Student: The target is the CATRA-Associated Small Protein domain-containing protein from Streptomycetaceae.

Target sequence: MRRRAVNRLRALDDWLLSAEGWARVEEVLGELNEAVAAGSNDAIDKSLAGLQAMESANRARTLPGARKTPIPADRREQRNVLVGRLTLDLNGPDGPRDQRGTHPATD

Starting nanobody sequence: EVQLVESGGGLVQPGGSLTLSCAASGFTISGFDMAWYRQAPGKKRELVAMITSSGNTTYMKSVKGRFTISRDNAKNSVYLQMNSLRAEDTAVYYCAALNIPTLESYWGQGTLVTVSS

Modelled complex:
Amino acid sequence: MRRRAVNRLRALDDWLLSAEGWARVEEVLGELNEAVAAGSNDAIDKSLAGLQAMESANRARTLPGARKTPIPADRREQRNVLVGRLTLDLNGPDGPRDQRGTHPATD
Amino acid sequence: EVQLVESGGGLVQPGGSLTLSCAASGFTISGFDMAWYRQAPGKKRELVAMITSSGNTTYMKSVKGRFTISRDNAKNSVYLQMNSLRAEDTAVYYCAALNIPTLESYWGQGTLVTVSS
């Protein structure tokens, strides 16, 4: 669930949207943030489905004249906060794999 | 070796203040997002605050306006200023680091904060 959310959030790096499109992404990321804070898998799934629908609509509706950009810096920051939280939460509830953050086996 | 070491925890009365510190070694924090989590007895670990590599901050609703996360990349350290402390803030506080491009993450061992009258 949360790993799938991380993967979909990282895929935003490949999107091209208008300013209006990125404003809608801002709203969906805000909803996702609230769903994550509430611990609601159903609400997380709904927000991810909303993102998927936007990606599909964007690909199907590539119209001339609409100025599209890659993810703006402020949306990338918003996305990265969610990616970070979801990743750290995955490691948190049952003793994270890197509980040894003071001593990872990297040598 | 990679280490995150928290300090500054202790016993404090309600309404008091504490500053937690997290010193990193074995890596530089400048490219990492940094976070404070807490875990109260019998509860799940929860995000308290996060600060991105570019300095943008996010707080859980119950601490916003009372807690401030900051980073000092020159000192390779992250801080949590906790003001107007309440009994429900009692927890073990953990420092965490995350590299967004790789999802590489590290955790400290925690420092205990007790808010008690």
């Amino acid at each position: 669930m949360r790993r799938r959310a991380v993967n979909r959030l990282r895929a935003l790096d490949d999107w091209l949207l208008s300013a209006e499109g990125w404003a809608r992404v801002e709203e969906v990321l805000g909803e996702l943030n609230e769903a994550v804070a509430a611990g609601s898998n159903d609400a997380i799934d709904k927000s991810l489905a909303g993102l998927q629908a936007m990606e599909s609509a964007n690909r199907a509706r590539t119209l001339p004249g609409a100025r599209k950009t890659p993810i703006p810096a402020d949306r990338r920051e918003q996305r990265n906060v969610l990616v970070g939280r979801l990743t750290l939460d995955l490691n948190g509830p049952d003793g994270p794999r890197d509980q040894r953050g003071t001593h990872p086996a990297t040598d | 070796e990679v280490q995150l070491v928290e300090s500054g925890g202790g016993l404090v009365q309600p309404g008091g203040s504490l500053t937690l510190s997290c010193a990193a070694s074995g890596f530089t924090i400048s490219g990492f997002d940094m976070a404070w989590y807490r875990q109260a007895p019998g509860k799940k670990r929860e995000l308290v605050a996060m600060i991105t590599s570019s300095g943008n901050t996010t707080y859980m609703k119950s601490v916003k306006g009372r807690f401030t996360i900051s980073r000092d990349n020159a000192k390779n350290s992250v801080y949590l200023q906790m003001n107007s402390l309440r009994a429900e803030d009692t927890a073990v506080y953990y420092c965490a680091a995350l590299n967004i491009p790789t999802l590489e993450s590290y955790w400290g061992q925690g420092t205990l904060v007790t808010v008690s009258s």

Tutor: All the structures and binding effects here are computed predictions, not laboratory measurements.

Student: Numbering the nanobody sequentially, what happens with T52Y in CDR2 and P101W in CDR3?

Tutor: Predicted affinity decreases from that of the start. The binder's T52 hydrogen-bonds to and rests against the target's E77, while the backbone of P101 hydrogen-bonds to the target's R10. The mutant has no reliable modelled pose. Added bulk may be the trouble, but neither mutation can be singled out.

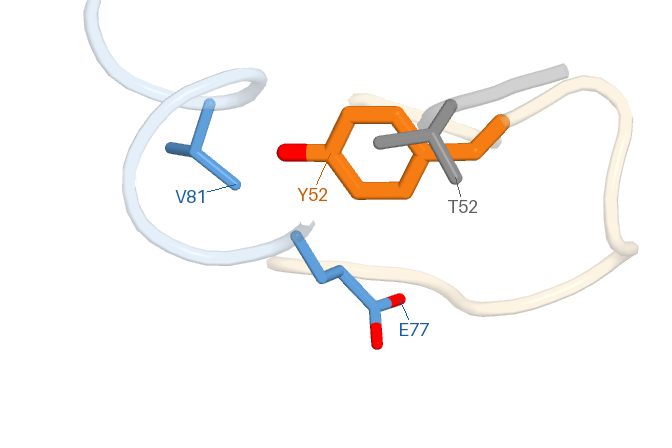
T52Y near target E77 and V81, with the old side chain in gray, the new one in orange and target residues in blue. Dashes in these pictures mark polar contacts in a single prediction; a bond that most other predictions lack is treated as absent in the text.

Student: What about I100D with Y106W, both in CDR3?

Tutor: That mutant scores far below the start. The binder's I100 lies against target N80 and V83, whereas Y106 only grazes target G101. A charge beside the nonpolar V83 could be costly, though paired mutations and an uncertain pose leave that a guess.

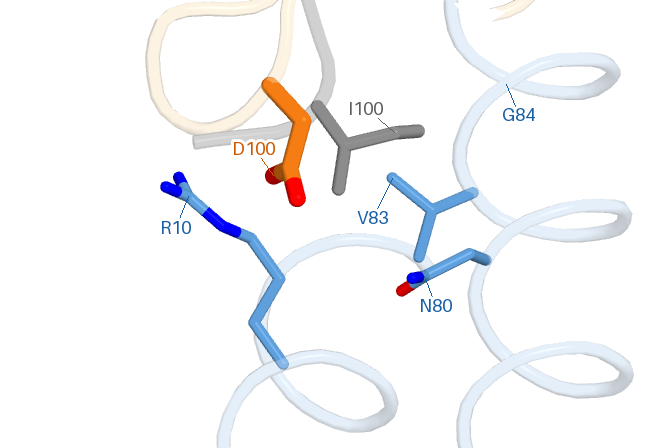
I100D laid onto the earlier pose, with target R10, N80, V83 and G84.

Student: How does S105T in CDR3 fare?

Tutor: Predicted affinity is about the same, so serine stays. It hydrogen-bonds to the target's N91, while threonine, in a shifted pose, packs against target L88 and N91. The packing may make up for the lost bond.

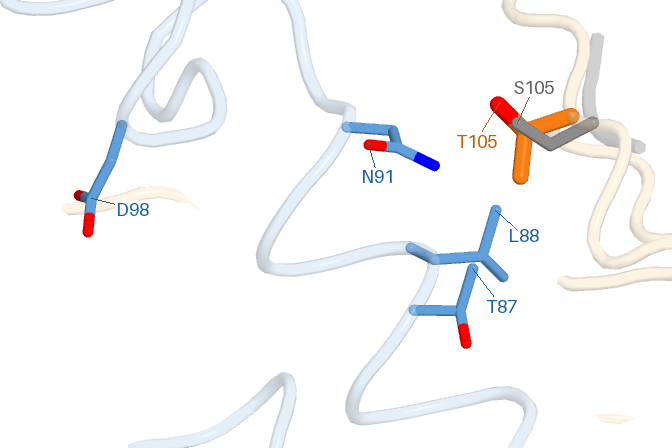
S105T with target T87, L88, N91 and D98.

Student: And T58W in CDR2?

Tutor: Predicted affinity is lower than for the start. Threonine sits against the target's V81, and with tryptophan the nanobody cannot be placed confidently. There may be too little room for such a large side chain.

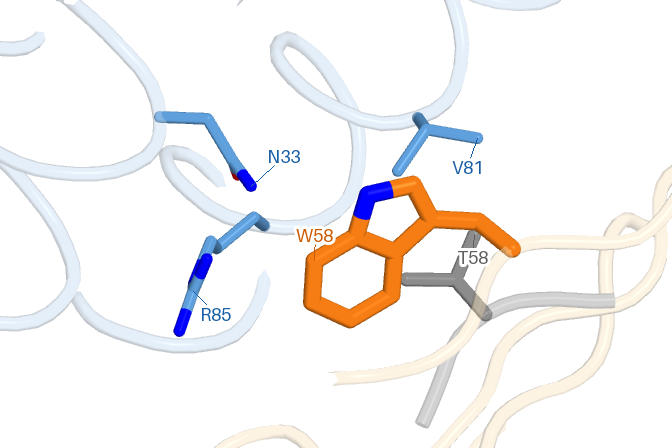
T58W with target N33, V81 and R85.

Student: What comes of combining A96Y and Y106G in CDR3?

Tutor: Predicted affinity decreases sharply. The binder's small A96 meets the target's L88, and Y106 makes only glancing contact with target G101. Tyrosine might crowd L88, or glycine might loosen the loop. No dependable pose emerges, and the effects cannot be separated.

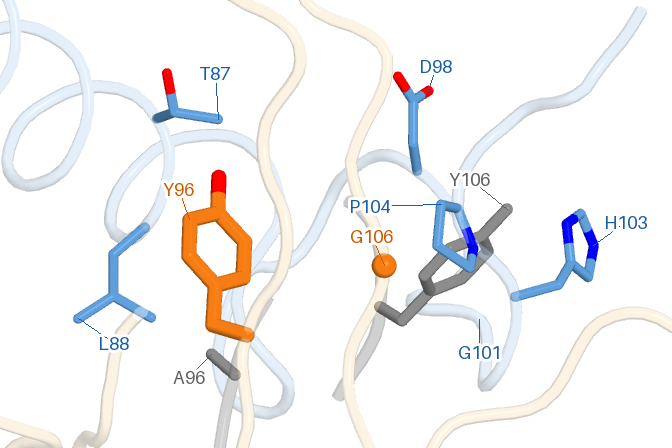
A96Y and Y106G with target T87, L88, D98, G101, H103 and P104.

Student: What does S54N do in CDR2?

Tutor: It scores level with the start and is not kept. Serine hydrogen-bonds to the target's E77, but asparagine only brushes that residue as the pose shifts. This particular bond appears dispensable.

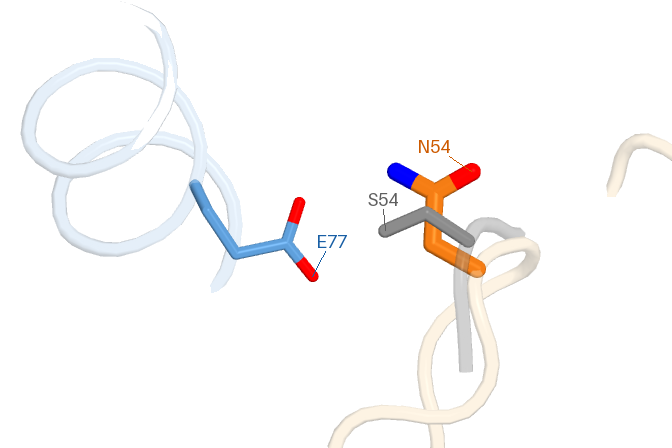
S54N beside target E77.

Student: And N56H, in the same loop?

Tutor: Predicted affinity is essentially unchanged. Asparagine rests on the target's E77. The pose moves with histidine, which lightly touches target E77 and V81, perhaps too lightly to add anything.

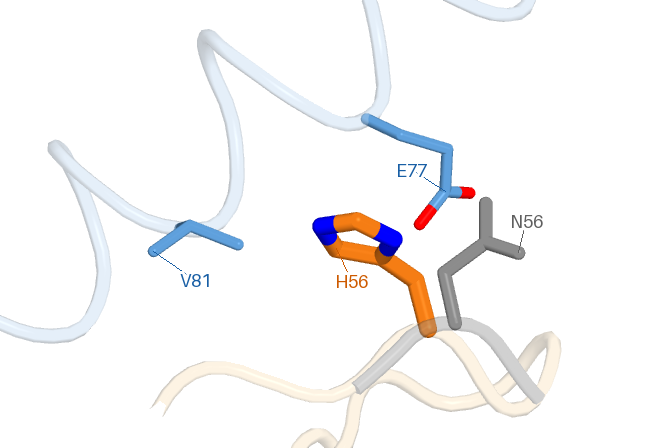
N56H with target E77 and V81.

Student: What if the binder takes S105G?

Tutor: The mutant scores below the start. The hydrogen bond to target N91 disappears, and glycine merely skims target H103. Elsewhere, the binder's I100 gains a backbone hydrogen bond to target R10, and its W107 gains packing against N91, without making up the difference. Since threonine is tolerated, position 105 may need a side chain that reaches N91, or a backbone less flexible than glycine's.

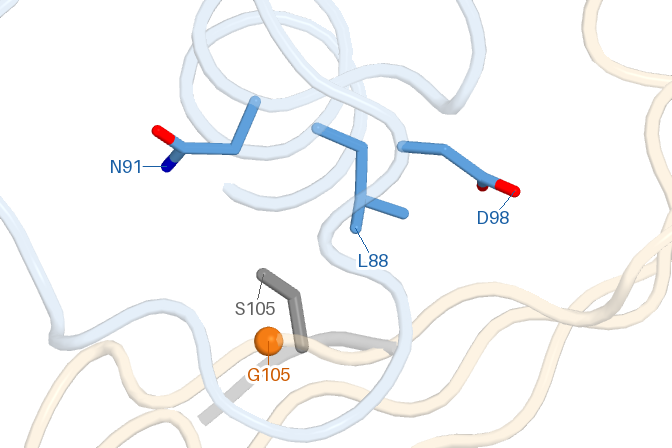
S105G with target L88, N91 and D98.

Student: How does I100Y compare?

Tutor: Predicted affinity holds steady, so isoleucine remains. Tyrosine preserves the packing against target N80 and V83 and adds hydrogen bonds to target R79 and N80. Such bonds replace ones that polar groups already make with water, which may explain the lack of a net gain.

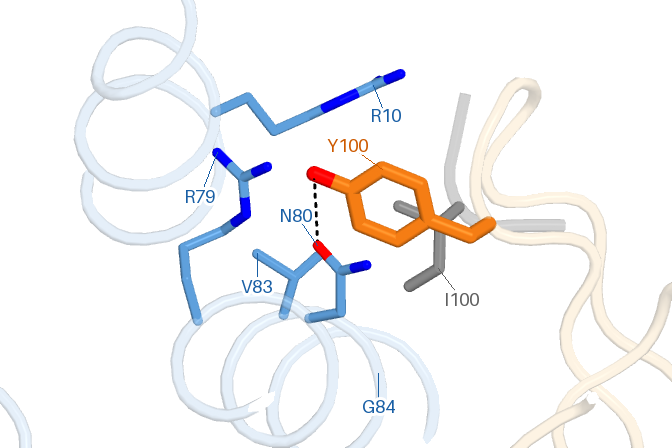
I100Y with target R10, R79, N80, V83 and G84.

Student: What about A35I in CDR1?

Tutor: Predicted affinity decreases. Alanine just reaches the target's L88, while isoleucine has no consistent target contact and the pose shifts. The binder's Y37 loses its hydrogen bonds to target D89 and the backbone of target R85, and its M50 leaves target G84. New contacts form from the binder's I100 backbone to target R10 and from its W107 to target N91. Still, the larger side chain seems to unsettle more than it helps.

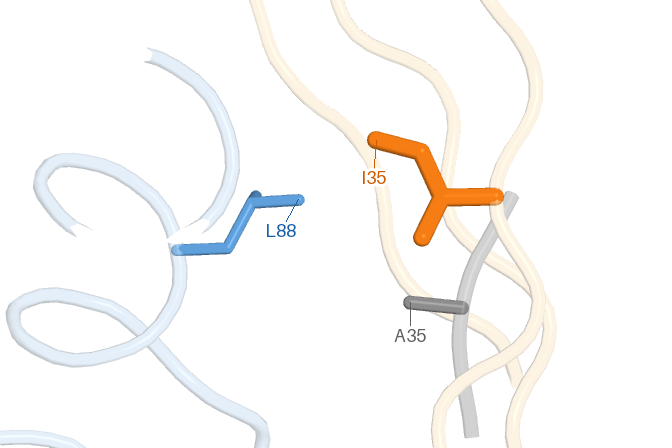
A35I near target L88.

Student: How does T52S do?

Tutor: It scores about the same as the start and is set aside. Threonine's hydrogen bond and packing with target E77 dwindle to a faint touch. The binder's W107 picks up target N91, and its M50 loses target G84. A smaller residue is apparently acceptable here.

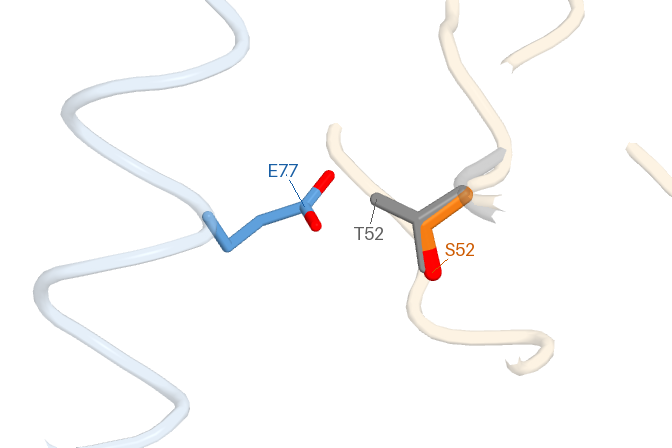
T52S beside target E77, with the old binder laid onto the new pose.

Student: And N99R in CDR3?

Tutor: There is no real change in predicted affinity. Neither side chain holds a steady contact with the target, which probably explains it, although the pose moves and the binder's R45 comes away from target G92.

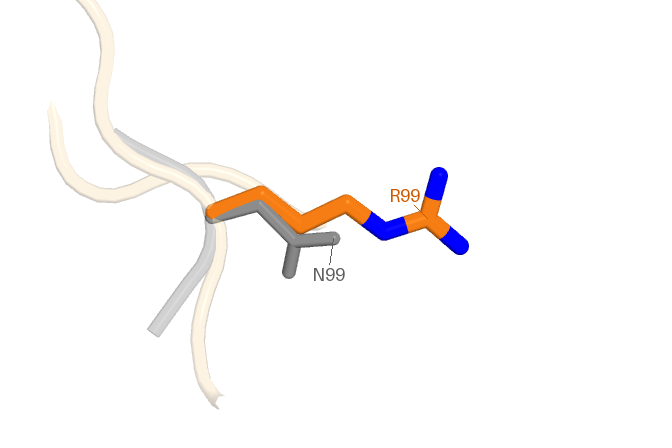
N99R with the old binder laid onto the new pose and no target residue close enough to draw.

Student: What is the effect of L103W in CDR3?

Tutor: Predicted affinity is lower, leaving the start as the best design so far. Leucine nestles against the target's V6 and R10. The mutant has no trustworthy pose, so it is only an inference that the broad, rigid ring fits poorly against that helix.

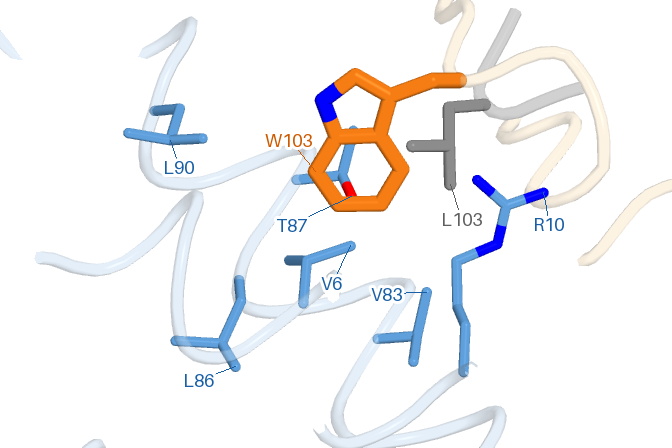
L103W laid onto the earlier pose, with target V6, R10, V83, L86, T87 and L90.

Student: What happens with N56Y?

Tutor: Predicted affinity increases, and this becomes the best design so far. Asparagine packs against target E77 alone, while tyrosine spans E77 and V81. The pose shifts, with the binder's R45 gaining a hydrogen bond to the backbone of target L88 and its W107 settling against target N91. Histidine makes no difference here, so a ring alone seems insufficient. Tyrosine's larger surface may cover this helix more fully.

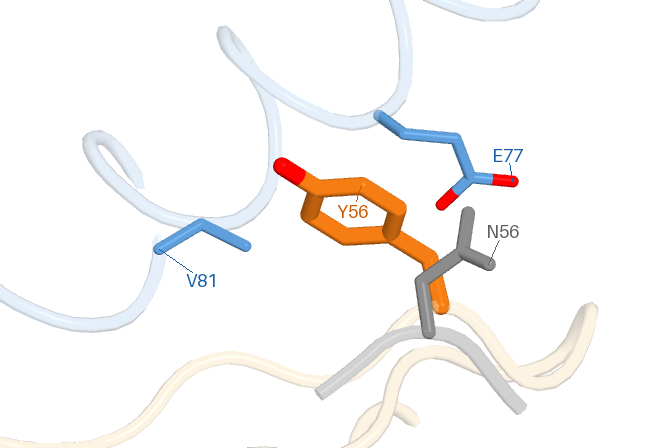
N56Y with target E77 and V81.

Student: With N56Y in place, what does L98V in CDR3 do?

Tutor: It scores above the N56Y design and is carried forward. Both leucine and valine contact target G84, T87 and L88. As the pose adjusts, the binder's R45 loses hydrogen bonds to the backbones of target L88 and D89, and its M50 loses G84. The shorter side chain might seat the helix more comfortably, but the contacts do not explain the gain.

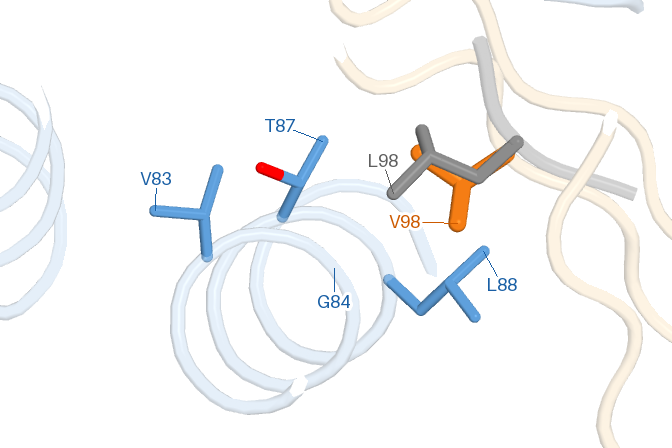
L98V with target V83, G84, T87 and L88.

Student: And V98E at that same position?

Tutor: Predicted affinity is far lower, so valine stays. Glutamate retains target T87 and L88 but loses G84, and the binder's Y37 loses its bond to the backbone of target R85. New packing of the binder's M50 against G84 and its L103 against target V6 does not compensate. The likely cost is burying an unpartnered charge where nonpolar leucine and valine both fit.

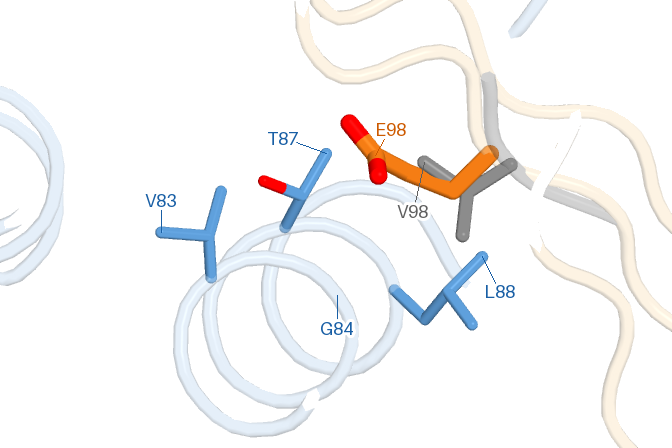
V98E with target V83, G84, T87 and L88.

Student: What about D33Y in CDR1 together with L103E?

Tutor: Predicted affinity is higher, and both join N56Y and L98V in the best design so far. The binder's D33 hardly reaches target N80, whereas tyrosine lies against N80 and V81. At position 103, leucine's packing against target R10 gives way to glutamate's salt bridges with target R3 and R10, plus contact with target T87. The binder's I100 loses target V83, and its P101 loses the backbone bond to R10. Both the aromatic packing and the charge pairing are plausible gains, but neither is seen in isolation.

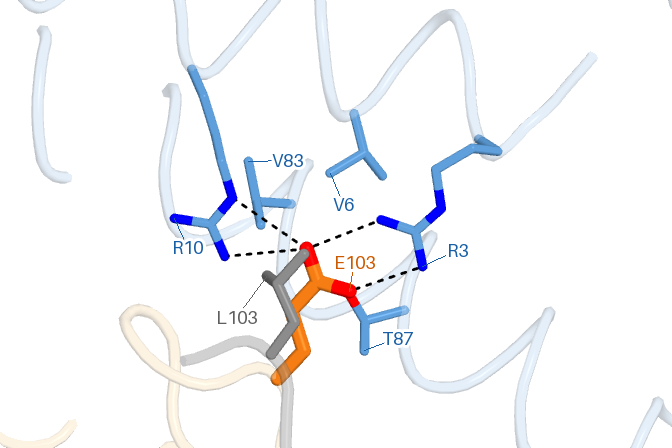
L103E with target R3, V6, R10, V83 and T87.

Student: How does M50W in CDR2 fare on that design?

Tutor: It scores below the best design so far and is dropped. Methionine contacts target V81 and R85. Tryptophan extends that to target G84 and L88, and the binder's Y33 gains a hydrogen bond to target E77. These added contacts do not account for the decrease, though strain from fitting the ring is possible.

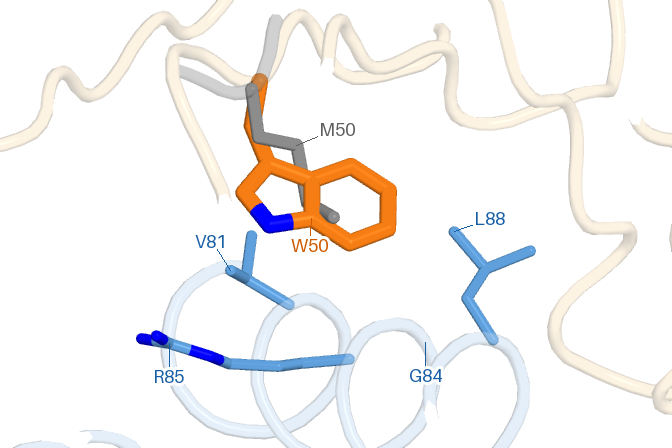
M50W with target V81, G84, R85 and L88.

Student: Which design is best overall?

Tutor: The one carrying D33Y, N56Y, L98V and L103E. Its predicted affinity is far higher than that of the start, and its interface is modelled with confidence.

Final sequence: EVQLVESGGGLVQPGGSLTLSCAASGFTISGFYMAWYRQAPGKKRELVAMITSSGYTTYMKSVKGRFTISRDNAKNSVYLQMNSLRAEDTAVYYCAAVNIPTEESYWGQGTLVTVSS

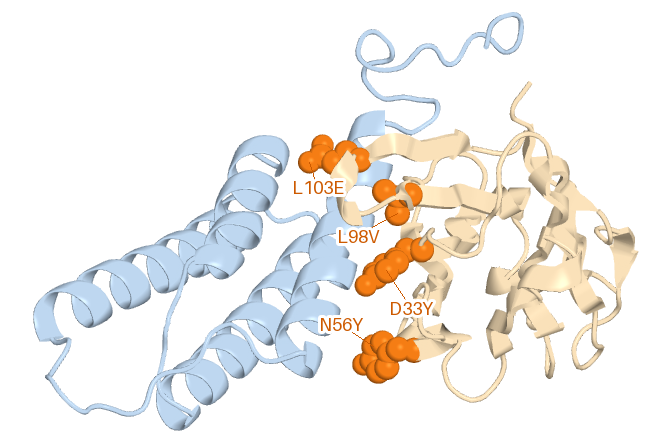
The whole final complex, with the target in pale blue, the binder in pale orange and side chains that differ from the start as orange spheres.

Student: So what does this target want from a binder?

Tutor: The predictions favor close, mostly nonpolar coverage of the target's helix from E77 to N91. Near target E77, N80 and V81, they favor tyrosine at binder position 56 and possibly at 33. Against target G84, T87 and L88, they favor a compact nonpolar residue at binder position 98, with valine ahead of leucine. Facing target R3 and R10, glutamate at binder position 103 supplies a complementary charge, though its predicted benefit is seen only alongside D33Y.

The binder's framework carries part of the interface too. Its Y37 and W107 both contact target L88, with Y37 hydrogen-bonding to target D89 and the R85 backbone, and W107 to the backbone of target N91. Its L47 meets target R85, and its R45 meets target G92 and P93. In the binder's loops, serine or threonine at 105 suits target N91, while the hydrogen bond from either T52 or S54 to target E77 can go with little predicted effect.

The predictions argue against glutamate at binder position 98, glycine at 105, isoleucine at 35, and tryptophan at 50, 58 or 103. They also disfavor T52Y with P101W, I100D with Y106W, and A96Y with Y106G, though only as pairs. Extra contacts alone do not reliably raise predicted affinity, so the favored side chain is one whose size and charge suit the patch it faces.